Antibody Fv variants against a CBS domain-containing protein

The starting design was an antibody Fv with no dependable placement on its target, a CBS domain-containing protein. All structures and effects described here were computed, and none was checked by experiment.

Target sequence: MNSVNQIMSKNVACVSSSQSIQEAAQLMSQHNVGSIPVVDNSQMKGIITDRDITLRTTAEGRESNTKVSDVMTSHVVSGSPDMSYEEASQMMAQNQIRRLPIVENGQLAGMVALGDLSVNQLSNDSAGSALSNISDQHK

Starting design: VH: QVQLVQSGAEVKKPGASVKVSCKAFGYNFGDYFIHWVRQAPGQGLEWVGWIDPLSGNTNYAQKFQGRVTMTRDTSISTAYMELSRLRSDDTAVYYCAREYNFEMYFDIWGQGTMVTVSS VL: DIQMTQSPSSVSASVGDRVTIACRASESIGYQLNWYQQRPGKAPQLLIYAASRLQSGVPSRFSGSGSGTDFTLTINSLQPEDFATYYCQQYSPTLNTFGGGTKLEIK

The two are predicted to dock like this:
Amino acid sequence: MNSVNQIMSKNVACVSSSQSIQEAAQLMSQHNVGSIPVVDNSQMKGIITDRDITLRTTAEGRESNTKVSDVMTSHVVSGSPDMSYEEASQMMAQNQIRRLPIVENGQLAGMVALGDLSVNQLSNDSAGSALSNISDQHK
Amino acid sequence: QVQLVQSGAEVKKPGASVKVSCKAFGYNFGDYFIHWVRQAPGQGLEWVGWIDPLSGNTNYAQKFQGRVTMTRDTSISTAYMELSRLRSDDTAVYYCAREYNFEMYFDIWGQGTMVTVSS
Amino acid sequence: DIQMTQSPSSVSASVGDRVTIACRASESIGYQLNWYQQRPGKAPQLLIYAASRLQSGVPSRFSGSGSGTDFTLTINSLQPEDFATYYCQQYSPTLNTFGGGTKLEIK
């Protein structure tokens, strides 16, 4: 059974709720992602997005040292490690998110990106019936 | 032991307000959302809203917008729901429930608080 | 807003029977659906989350299935303690909607 535990990123860039939105934006740039999990003492607290920063700082006149907790989306959907690829992709589509935090016992276990699910579906198709020369599509 | 303990039954007249409390035991109050759900006698469950005890942020069902206020006091691990301009169809048992840490279900429920609105 | 329609509203069955309860959402909710059991005079208790995942301690005779708009709760080999009302719940960060409930009466 294909579960997200097999493909999720386990070394995830995170910020604390008390760090600045500038630090969060720097991580977004460094990792080329639009969202960063917010984690305090191993506990998942929410997600901060580039949209959160734009809408809740620029529109409200807040400065770059604003705390992540003041800006983040604190009530978000998450997945579990044993969630199937299909369940995860549908959850991401339903909630219009490209990255799904995977949580176990309140702790962030990893992140699944929608692109990782698509590549693994293509790889499975390739392994079963497709041309052998596309096997290099994902390392 | 993890539990939610609610305040006692209330009897109110139409037009009054009621404030129900929900005290958390056995876990870090700021780590979990508190939802409020009500059940009129002989009827089904109706979601009222949630509060994030960490930030104080709230979200209310449209039906209750403008009449409900959810607050918390983190120093005593207690959430509150206040419903104003009461009418007879607000007669219900009001439950608080904890959302299990981003898994999107209510794992611990309070015992319920009966609120009776009668003239 | 999302409407959740449960059917049937009540059912009578015998110990040992298989019972199926349906829940339909007015629009797709993916797998964001939970099932609760409420015994008379008690608060609801979670049975199933994410459409099909059994909560710890729930007997394996309970199962959930479905996605999108159509969901079912199945009780295999009905037991006397299964006398209760069952609710489905659509869940999201901004909206929670319960079905109208299904009262299960055991003979």
């Amino acid at each position: 059974m294909n579960s997200v535990n097999q493909i999720m990123s386990k070394n995830v860039a995170c910020v604390s709720s008390s760090q600045s939105i500038q630090e969060a934006a720097q991580l977004m740039s460094q990792h080329n992602v639009g969202s960063i999990p917010v984690v305090d003492n191993s506990q998942m607290k929410g997600i901060i997005t580039d949209r959160d920063i734009t809408l809740r700082t620029t529109a409200e006149g807040r400065e770059s040292n604003t705390k992540v907790s003041d800006v983040m989306t604190s009530h978000v959907v998450s997945g579990s490690p044993d969630m199937s690829y299909e369940e995860a992709s549908q959850m991401m589509a339903q909630n219009q998110i490209r990255r799904l935090p995977i949580v176990e016992n309140g702790q962030l276990a990893g992140m699944v990106a929608l692109g990782d699910l698509s590549v693994n579906q293509l790889s499975n198709d390739s392994a079963g019936s497709a041309l052998s020369n596309i096997s290099d599509q994902h390392k | 032991q993890v539990q939610l303990v609610q305040s006692g039954a209330e009897v109110k007249k139409p037009g009054a307000s009621v404030k129900v409390s929900c005290k958390a035991f056995g876990y870090n109050f700021g780590d979990y959302f508190i939802h409020w759900v009500r059940q009129a006698p002989g009827q089904g469950l109706e979601w009222v809203g949630w509060i994030d005890p960490l930030s104080g942020n709230t979200n209310y069902a449209q039906k209750f917008q403008g009449r409900v206020t959810m607050t918390r006091d983190t120093s005593i691990s207690t959430a509150y729901m206040e419903l104003s301009r009461l009418r007879s169809d607000d007669t219900a048992v009001y439950y608080c429930a904890r959302e299990y840490n981003f898994e999107m279900y209510f794992d611990i429920w309070g015992q319920g608080t009966m609120v009776t609105v009668s003239s | 807003d999302i409407q959740m329609t449960q059917s049937p509203s009540s059912v009578s069955a015998s110990v040992g029977d298989r019972v199926t309860i349906a829940c339909r959402a007015s629009e797709s909710i993916g797998y964001q659906l939970n099932w609760y059991q409420q015994r008379p005079g008690k608060a609801p208790q979670l049975l199933i989350y994410a459409a099909s995942r059994l909560q710890s301690g729930v007997p394996s005779r309970f199962s959930g299935s479905g996605s999108g708009t159509d969901f079912t709760l199945t009780i295999n080999s009905l037991q006397p303690e299964d006398f209760a009302t069952y609710y489905c719940q659509q869940y999201s960060p901004t909206l929670n909607t319960f079905g109208g409930g299904t009262k299960l009466e055991i003979k």

Binder residues carry the label VH or VL, and the rest belong to the target. Numbering runs sequentially along each chain rather than by an antibody scheme. Each design was made from, and compared with, the best one so far, called the reference.

The first design, VH F102→I in CDR-H3, was predicted to be harmful. Neither the aromatic nor the branched side chain gave a reliable pose, so contacts could not explain the drop.

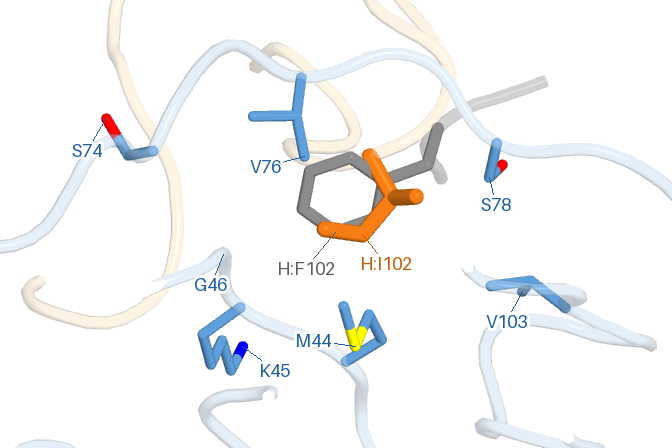
VH F102→I near target M44, K45 and V76, with the old side chain gray, the new one orange and target residues blue. Each close-up shows one of several predicted models, with close polar atoms joined by dashes; the text goes by what most predictions agree on, which may be fewer bonds.

Pairing VH G30→E in CDR-H1 with VH W50→P in CDR-H2 was expected to reduce affinity. The placement stayed uncertain. Proline removes a large ring and constrains the backbone, but its effect could not be separated from that of the added charge.

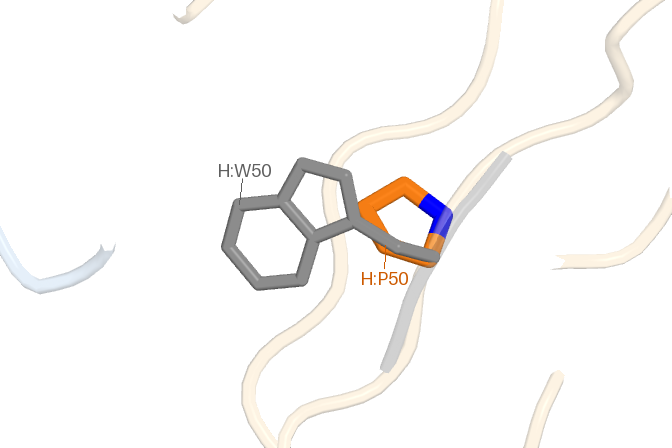
VH W50→P, with the old binder laid onto the new pose and no target residue close enough to draw.

VH N101→Q in CDR-H3 was predicted to be highly advantageous. The Fv now took a defined position, with the glutamine grazing target K45, S74, H75 and V76. Glutamine carries the same amide one methylene farther out, though such light contacts hardly explained so large a gain. This design became the reference.

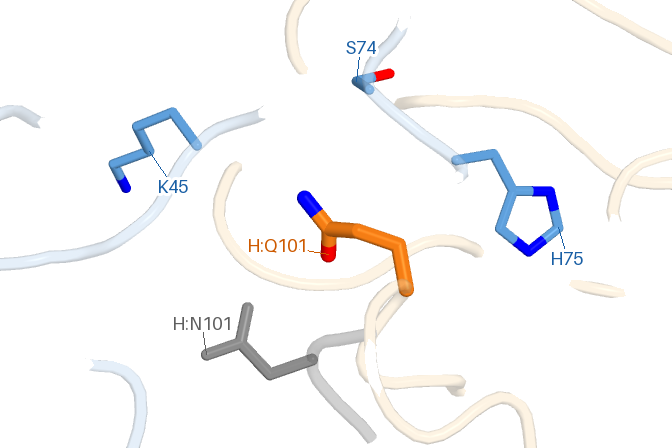
VH N101→Q beside target K45, S74 and H75, with the old binder laid onto the new pose.

On that background, VH W50→S was predicted to be very damaging. The tryptophan had lain against target H75 and hydrogen-bonded to it, and with serine the pose became unreliable. A small hydroxyl side chain probably could not replace the indole's bulk beside the histidine.

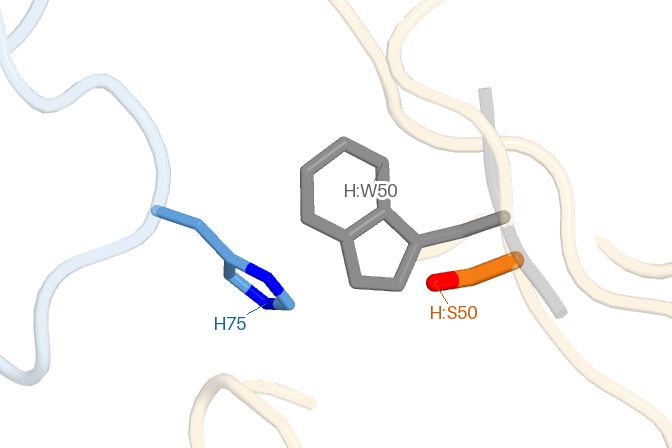
VH W50→S next to target H75.

Two CDR-L1 changes, VL S28→I and VL G30→A, were together expected to reduce affinity. Both original residues had hydrogen-bonded through their backbones to Q94 on a target helix, whereas the isoleucine only brushed it and the alanine rested against it. Elsewhere, VL Y91 gained contact with target H75 and VL P93 with V77, but VH W50 lost its bond to H75 and VH M104 its packing against H75 and V76. Trading polar bonds for nonpolar contact may have shifted the fit.

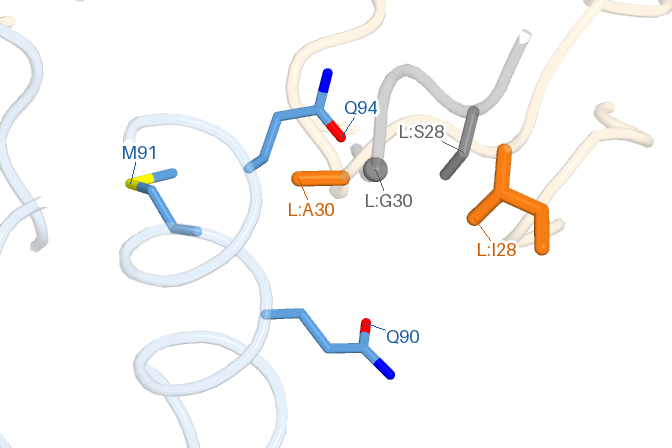
VL G30→A and VL S28→I beside target Q90, M91 and Q94.

The next design combined VH F33→T with VL S28→Q, VL I29→L and VL R53→Q, and was predicted to be severely harmful. In the reference, VH F33 had covered target S74 and H75, VL S28 had bonded to Q94, VL I29 had skimmed it, and VL R53 had formed salt bridges with D82 and E87. The variant could not be placed reliably. Losing the ring and losing the positive charge were both plausible causes.

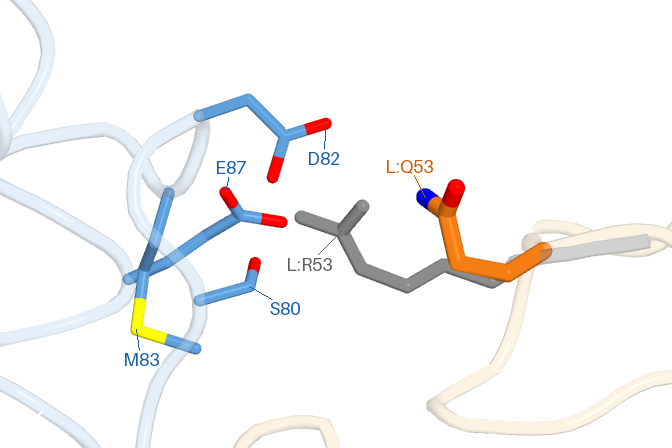
VL R53→Q near target D82 and E87, with the variant laid onto the earlier design's pose.

VH Q101→Y, VH F102→A, VH M104→H and VL G30→S were jointly expected to reduce affinity sharply. VH F102 had nestled against target M44, K45, G46 and V76, and VH M104 against H75, V76 and V77, while VH Q101 had made only glancing contacts and VL G30 a backbone bond to Q94. No clear pose survived, perhaps because so much of CDR-H3 was reshaped at once.

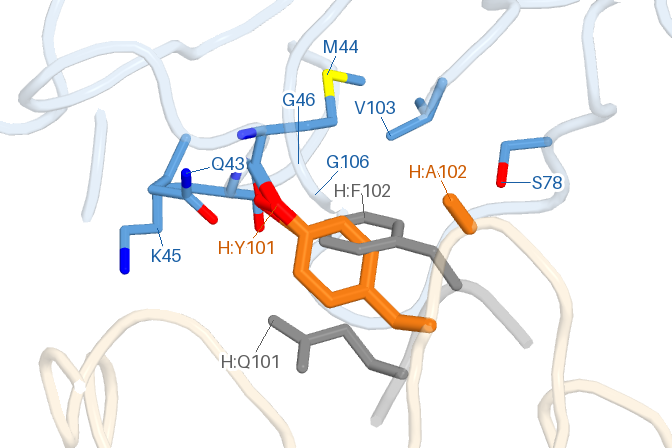
VH F102→A and VH Q101→Y among target M44, K45, G46 and S78.

A design carrying VH D31→Y, VH W50→L, VL Y31→R and VL S92→D was predicted to be strongly damaging. It removed the aspartate paired with target K45, the indole at H75 and the tyrosine lying along E87 and Q90; the serine had only just reached H75. The pose became uncertain, and no single change could be blamed.

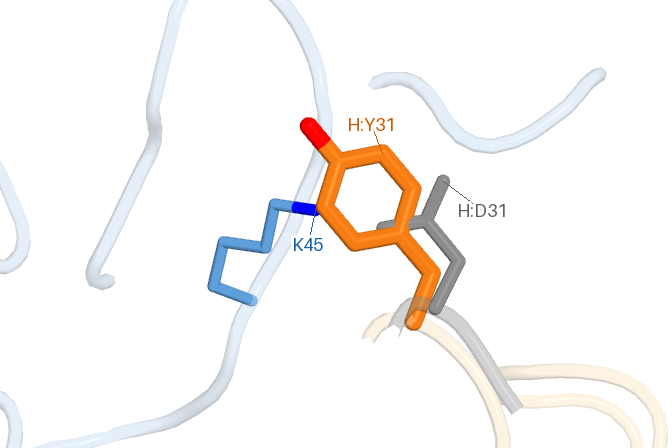
VH D31→Y beside target K45, with the variant laid onto the earlier design's pose.

With VH F33→A and VL Q32→S, a large reduction in affinity was expected. The phenylalanine had pressed on target S74 and H75, and the glutamine had hydrogen-bonded to N95. The Fv lost its defined position, possibly because the shorter side chains could not reach those partners.

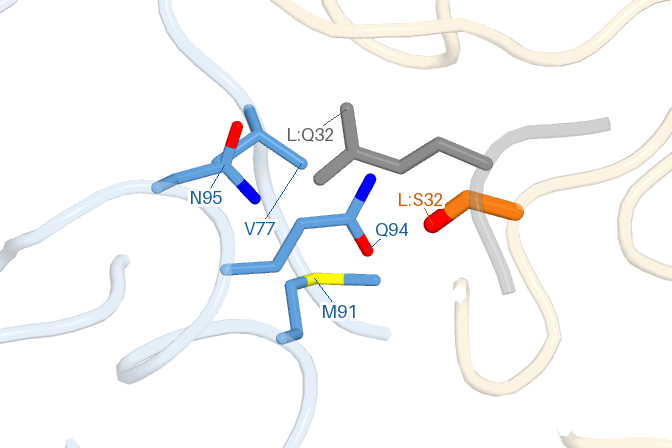
VL Q32→S near target M91, Q94 and N95.

VH D31→G with VH Y100→D was predicted to be very harmful. VH D31 had formed a salt bridge with target K45, and VH Y100 had leaned on G106 and bonded to its backbone. Glycine offers no charge and aspartate lacks tyrosine's reach, either of which might explain why no trustworthy pose remained.

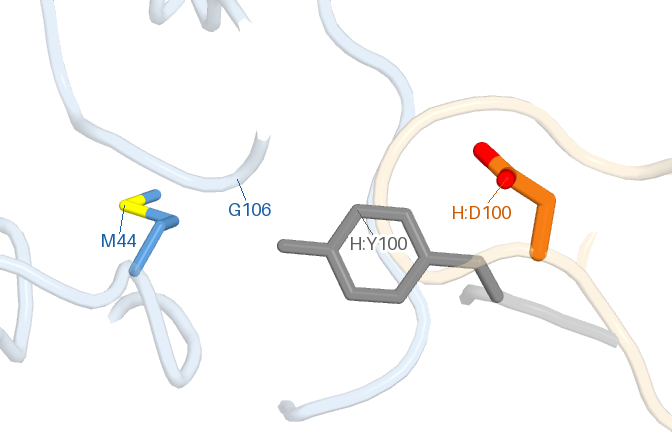
VH Y100→D near target M44 and G106, with the variant laid onto the earlier design's pose.

The combination of VH G30→T, VH S55→N, VH Y100→R and VH F102→S was expected to enhance affinity. The first two positions had lacked any consistent contact. Now the VH T30 backbone bonded to target K45, and VH N55 bonded to S74 and the backbone of S69. VH R100 exchanged the tyrosine's bond to G106 for bonds to Q43 and the N105 backbone. VH S102 gave up the ring's packing but bonded to the V76 backbone and kept the main-chain bond to S78.

Nearby, VH D52 and VH N57 engaged target S74 and VH L54 met K45, although VH W50 lost its bond to H75 and VH M104 its packing on H75 and V76. Polar side chains seemed to suit the target's exposed backbone here, but no change was tested alone. All four were carried forward in the new reference.

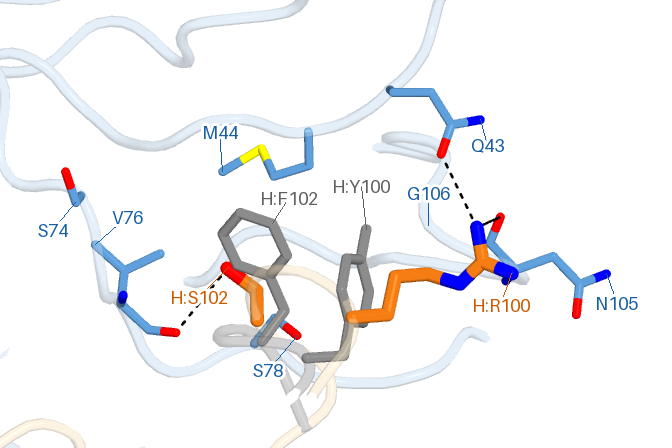
VH F102→S and VH Y100→R among target Q43, V76, S78, N105 and G106.

Reverting two of them, VH R100→Y and VH S102→F, while adding VH F33→A and VL Q32→S, was predicted to be highly damaging. The replaced residues had held target Q43, N105, V76, H75 and N95, among others, and the variant had no settled placement. Both restored aromatics had been compatible with a clear pose before, so suspicion fell on the two truncations, which had already erased one.

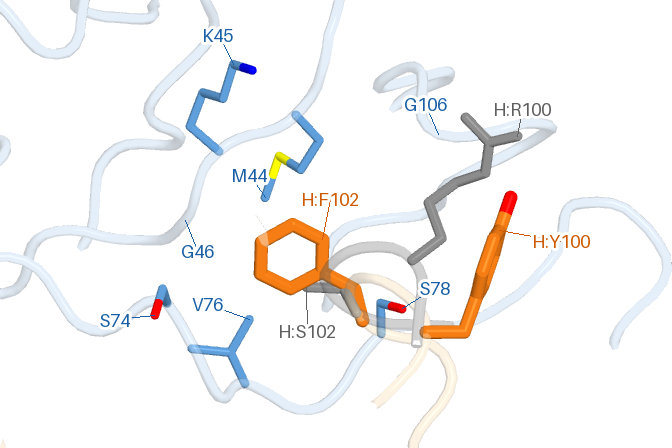
VH S102→F and VH R100→Y near target M44, V76, S78 and G106.

Together, VH T30→A, VH F33→A, VH Q101→R and VH S102→F were expected to reduce affinity greatly. VH A30 lost the bond to target K45, VH A33 lost touch with S74 and H75, and CDR-H2 contacts with S74 fell away. Where glutamine had lain against M44 and K45, VH R101 bonded to the K45 backbone but brought a positive charge close to that lysine. Renewed packing by VH F102 and a bond from VL Y31 to Q90 apparently did not compensate.

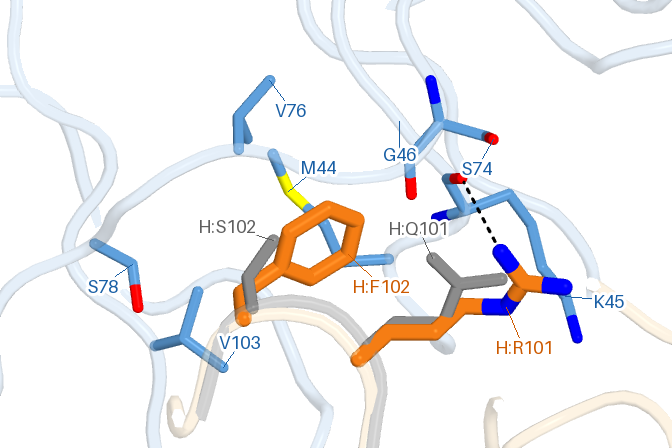
VH S102→F and VH Q101→R beside target M44, K45 and V76.

The single change VH E103→Q was predicted to be harmless, with no clear gain. The glutamate's bond to the target G106 backbone disappeared, as did that of VH R100 to N105, suggesting that these bonds mattered little. The reference stayed as it was.

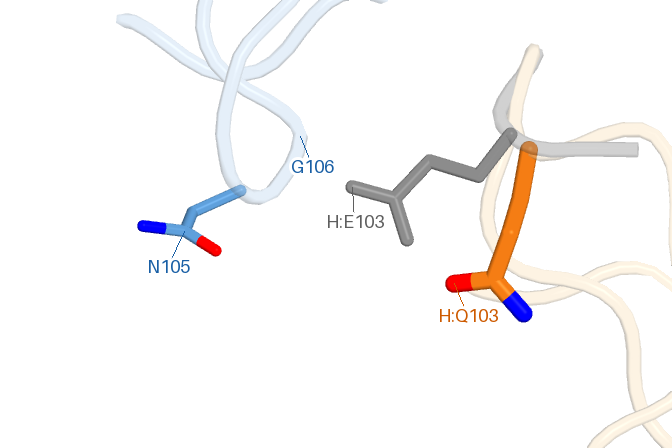
VH E103→Q near target N105 and G106.

VH Q101→N together with VL N96→Y in CDR-L3 was predicted to be helpful. VH N101 kept the packing against target M44 and K45 and added a bond to the K45 backbone. VL N96 had had no regular partner, whereas the tyrosine lay against H75 and hydrogen-bonded to it. VH W50 and VH M104 regained their lost contacts, while VL Y91 let go of H75 and VH N57 lost its bond to S74. Asparagine had fared much worse than glutamine in the starting background, so its value probably depended on its surroundings, or the tyrosine outweighed it. Both changes were kept.

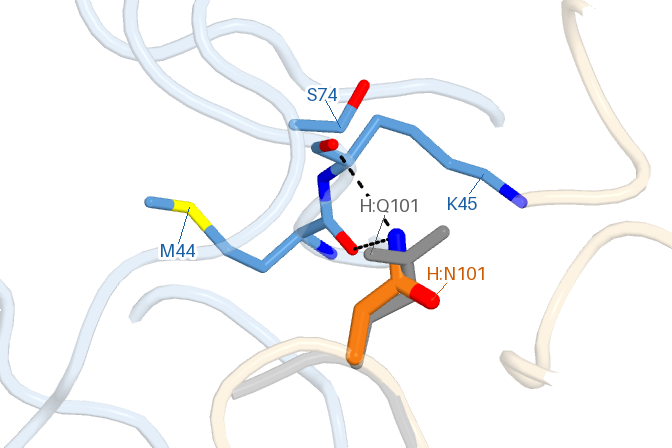
VH Q101→N beside target M44, K45 and S74.

From this reference, VH N101→L was expected to reduce affinity. Leucine still touched target M44 and K45 but could not bond to the K45 backbone, and VH W50 lost its bond to H75. As the two side chains are similar in size, the amide was probably what counted.

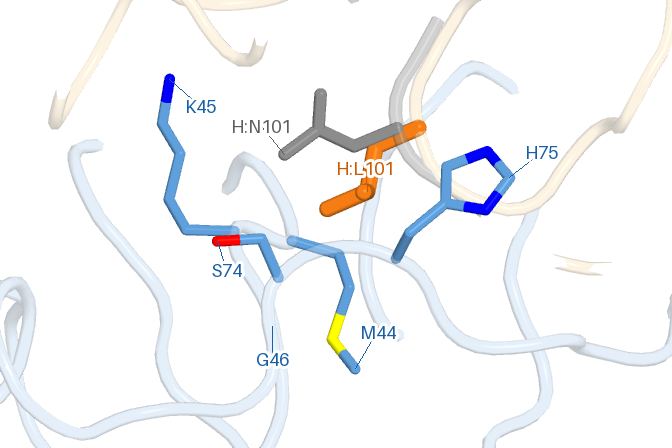
VH N101→L among target M44, K45, S74 and H75.

The best design overall was the one that introduced VH Q101→N and VL N96→Y, and its predicted affinity was far above that of the start. Its net changes were VH G30→T, VH S55→N, VH Y100→R, VH F102→S and VL N96→Y, and its modelled interface was well defined.

Final design: VH: QVQLVQSGAEVKKPGASVKVSCKAFGYNFTDYFIHWVRQAPGQGLEWVGWIDPLNGNTNYAQKFQGRVTMTRDTSISTAYMELSRLRSDDTAVYYCARERNSEMYFDIWGQGTMVTVSS VL: DIQMTQSPSSVSASVGDRVTIACRASESIGYQLNWYQQRPGKAPQLLIYAASRLQSGVPSRFSGSGSGTDFTLTINSLQPEDFATYYCQQYSPTLYTFGGGTKLEIK

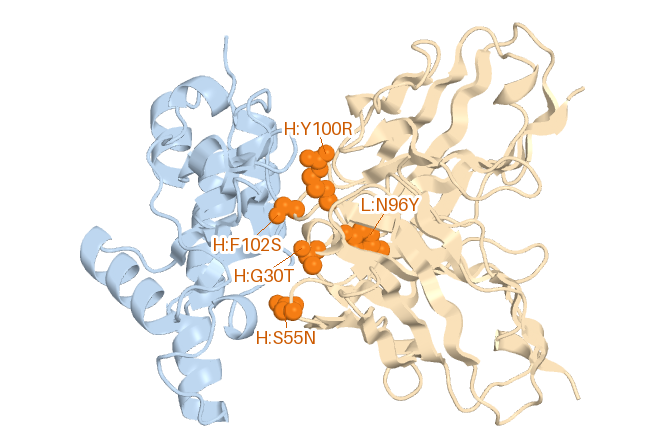
The whole final complex, with the target pale blue, the binder pale orange and side chains that differ from the start as orange spheres.

Taken together, the predictions favored a binder that enclosed the target loop from S74 to V77. Aromatics at VH F33, VH W50 and VL Y96 surrounded H75, supported by VH E99, VH M104 and VL P93. Around this core, the favored design offered hydrogen bonds to the target backbone from amides at VH N55 and VH N101, a hydroxyl at VH S102 and the long side chain of VH R100. Opposite charges met where VH D31 faced K45 and VL R53 faced D82 and E87, while VL Y31 and VL Q32 held the target's helical surface. Most of these positions were varied only in groups, or not at all, and the most direct support was for tryptophan at VH 50 and an amide at VH 101. The predictions argued against shrinking the aromatics around H75, removing the paired charges, disturbing the CDR-L1 bonds to Q94 and N95, or placing leucine or a positive charge at VH 101 beside K45.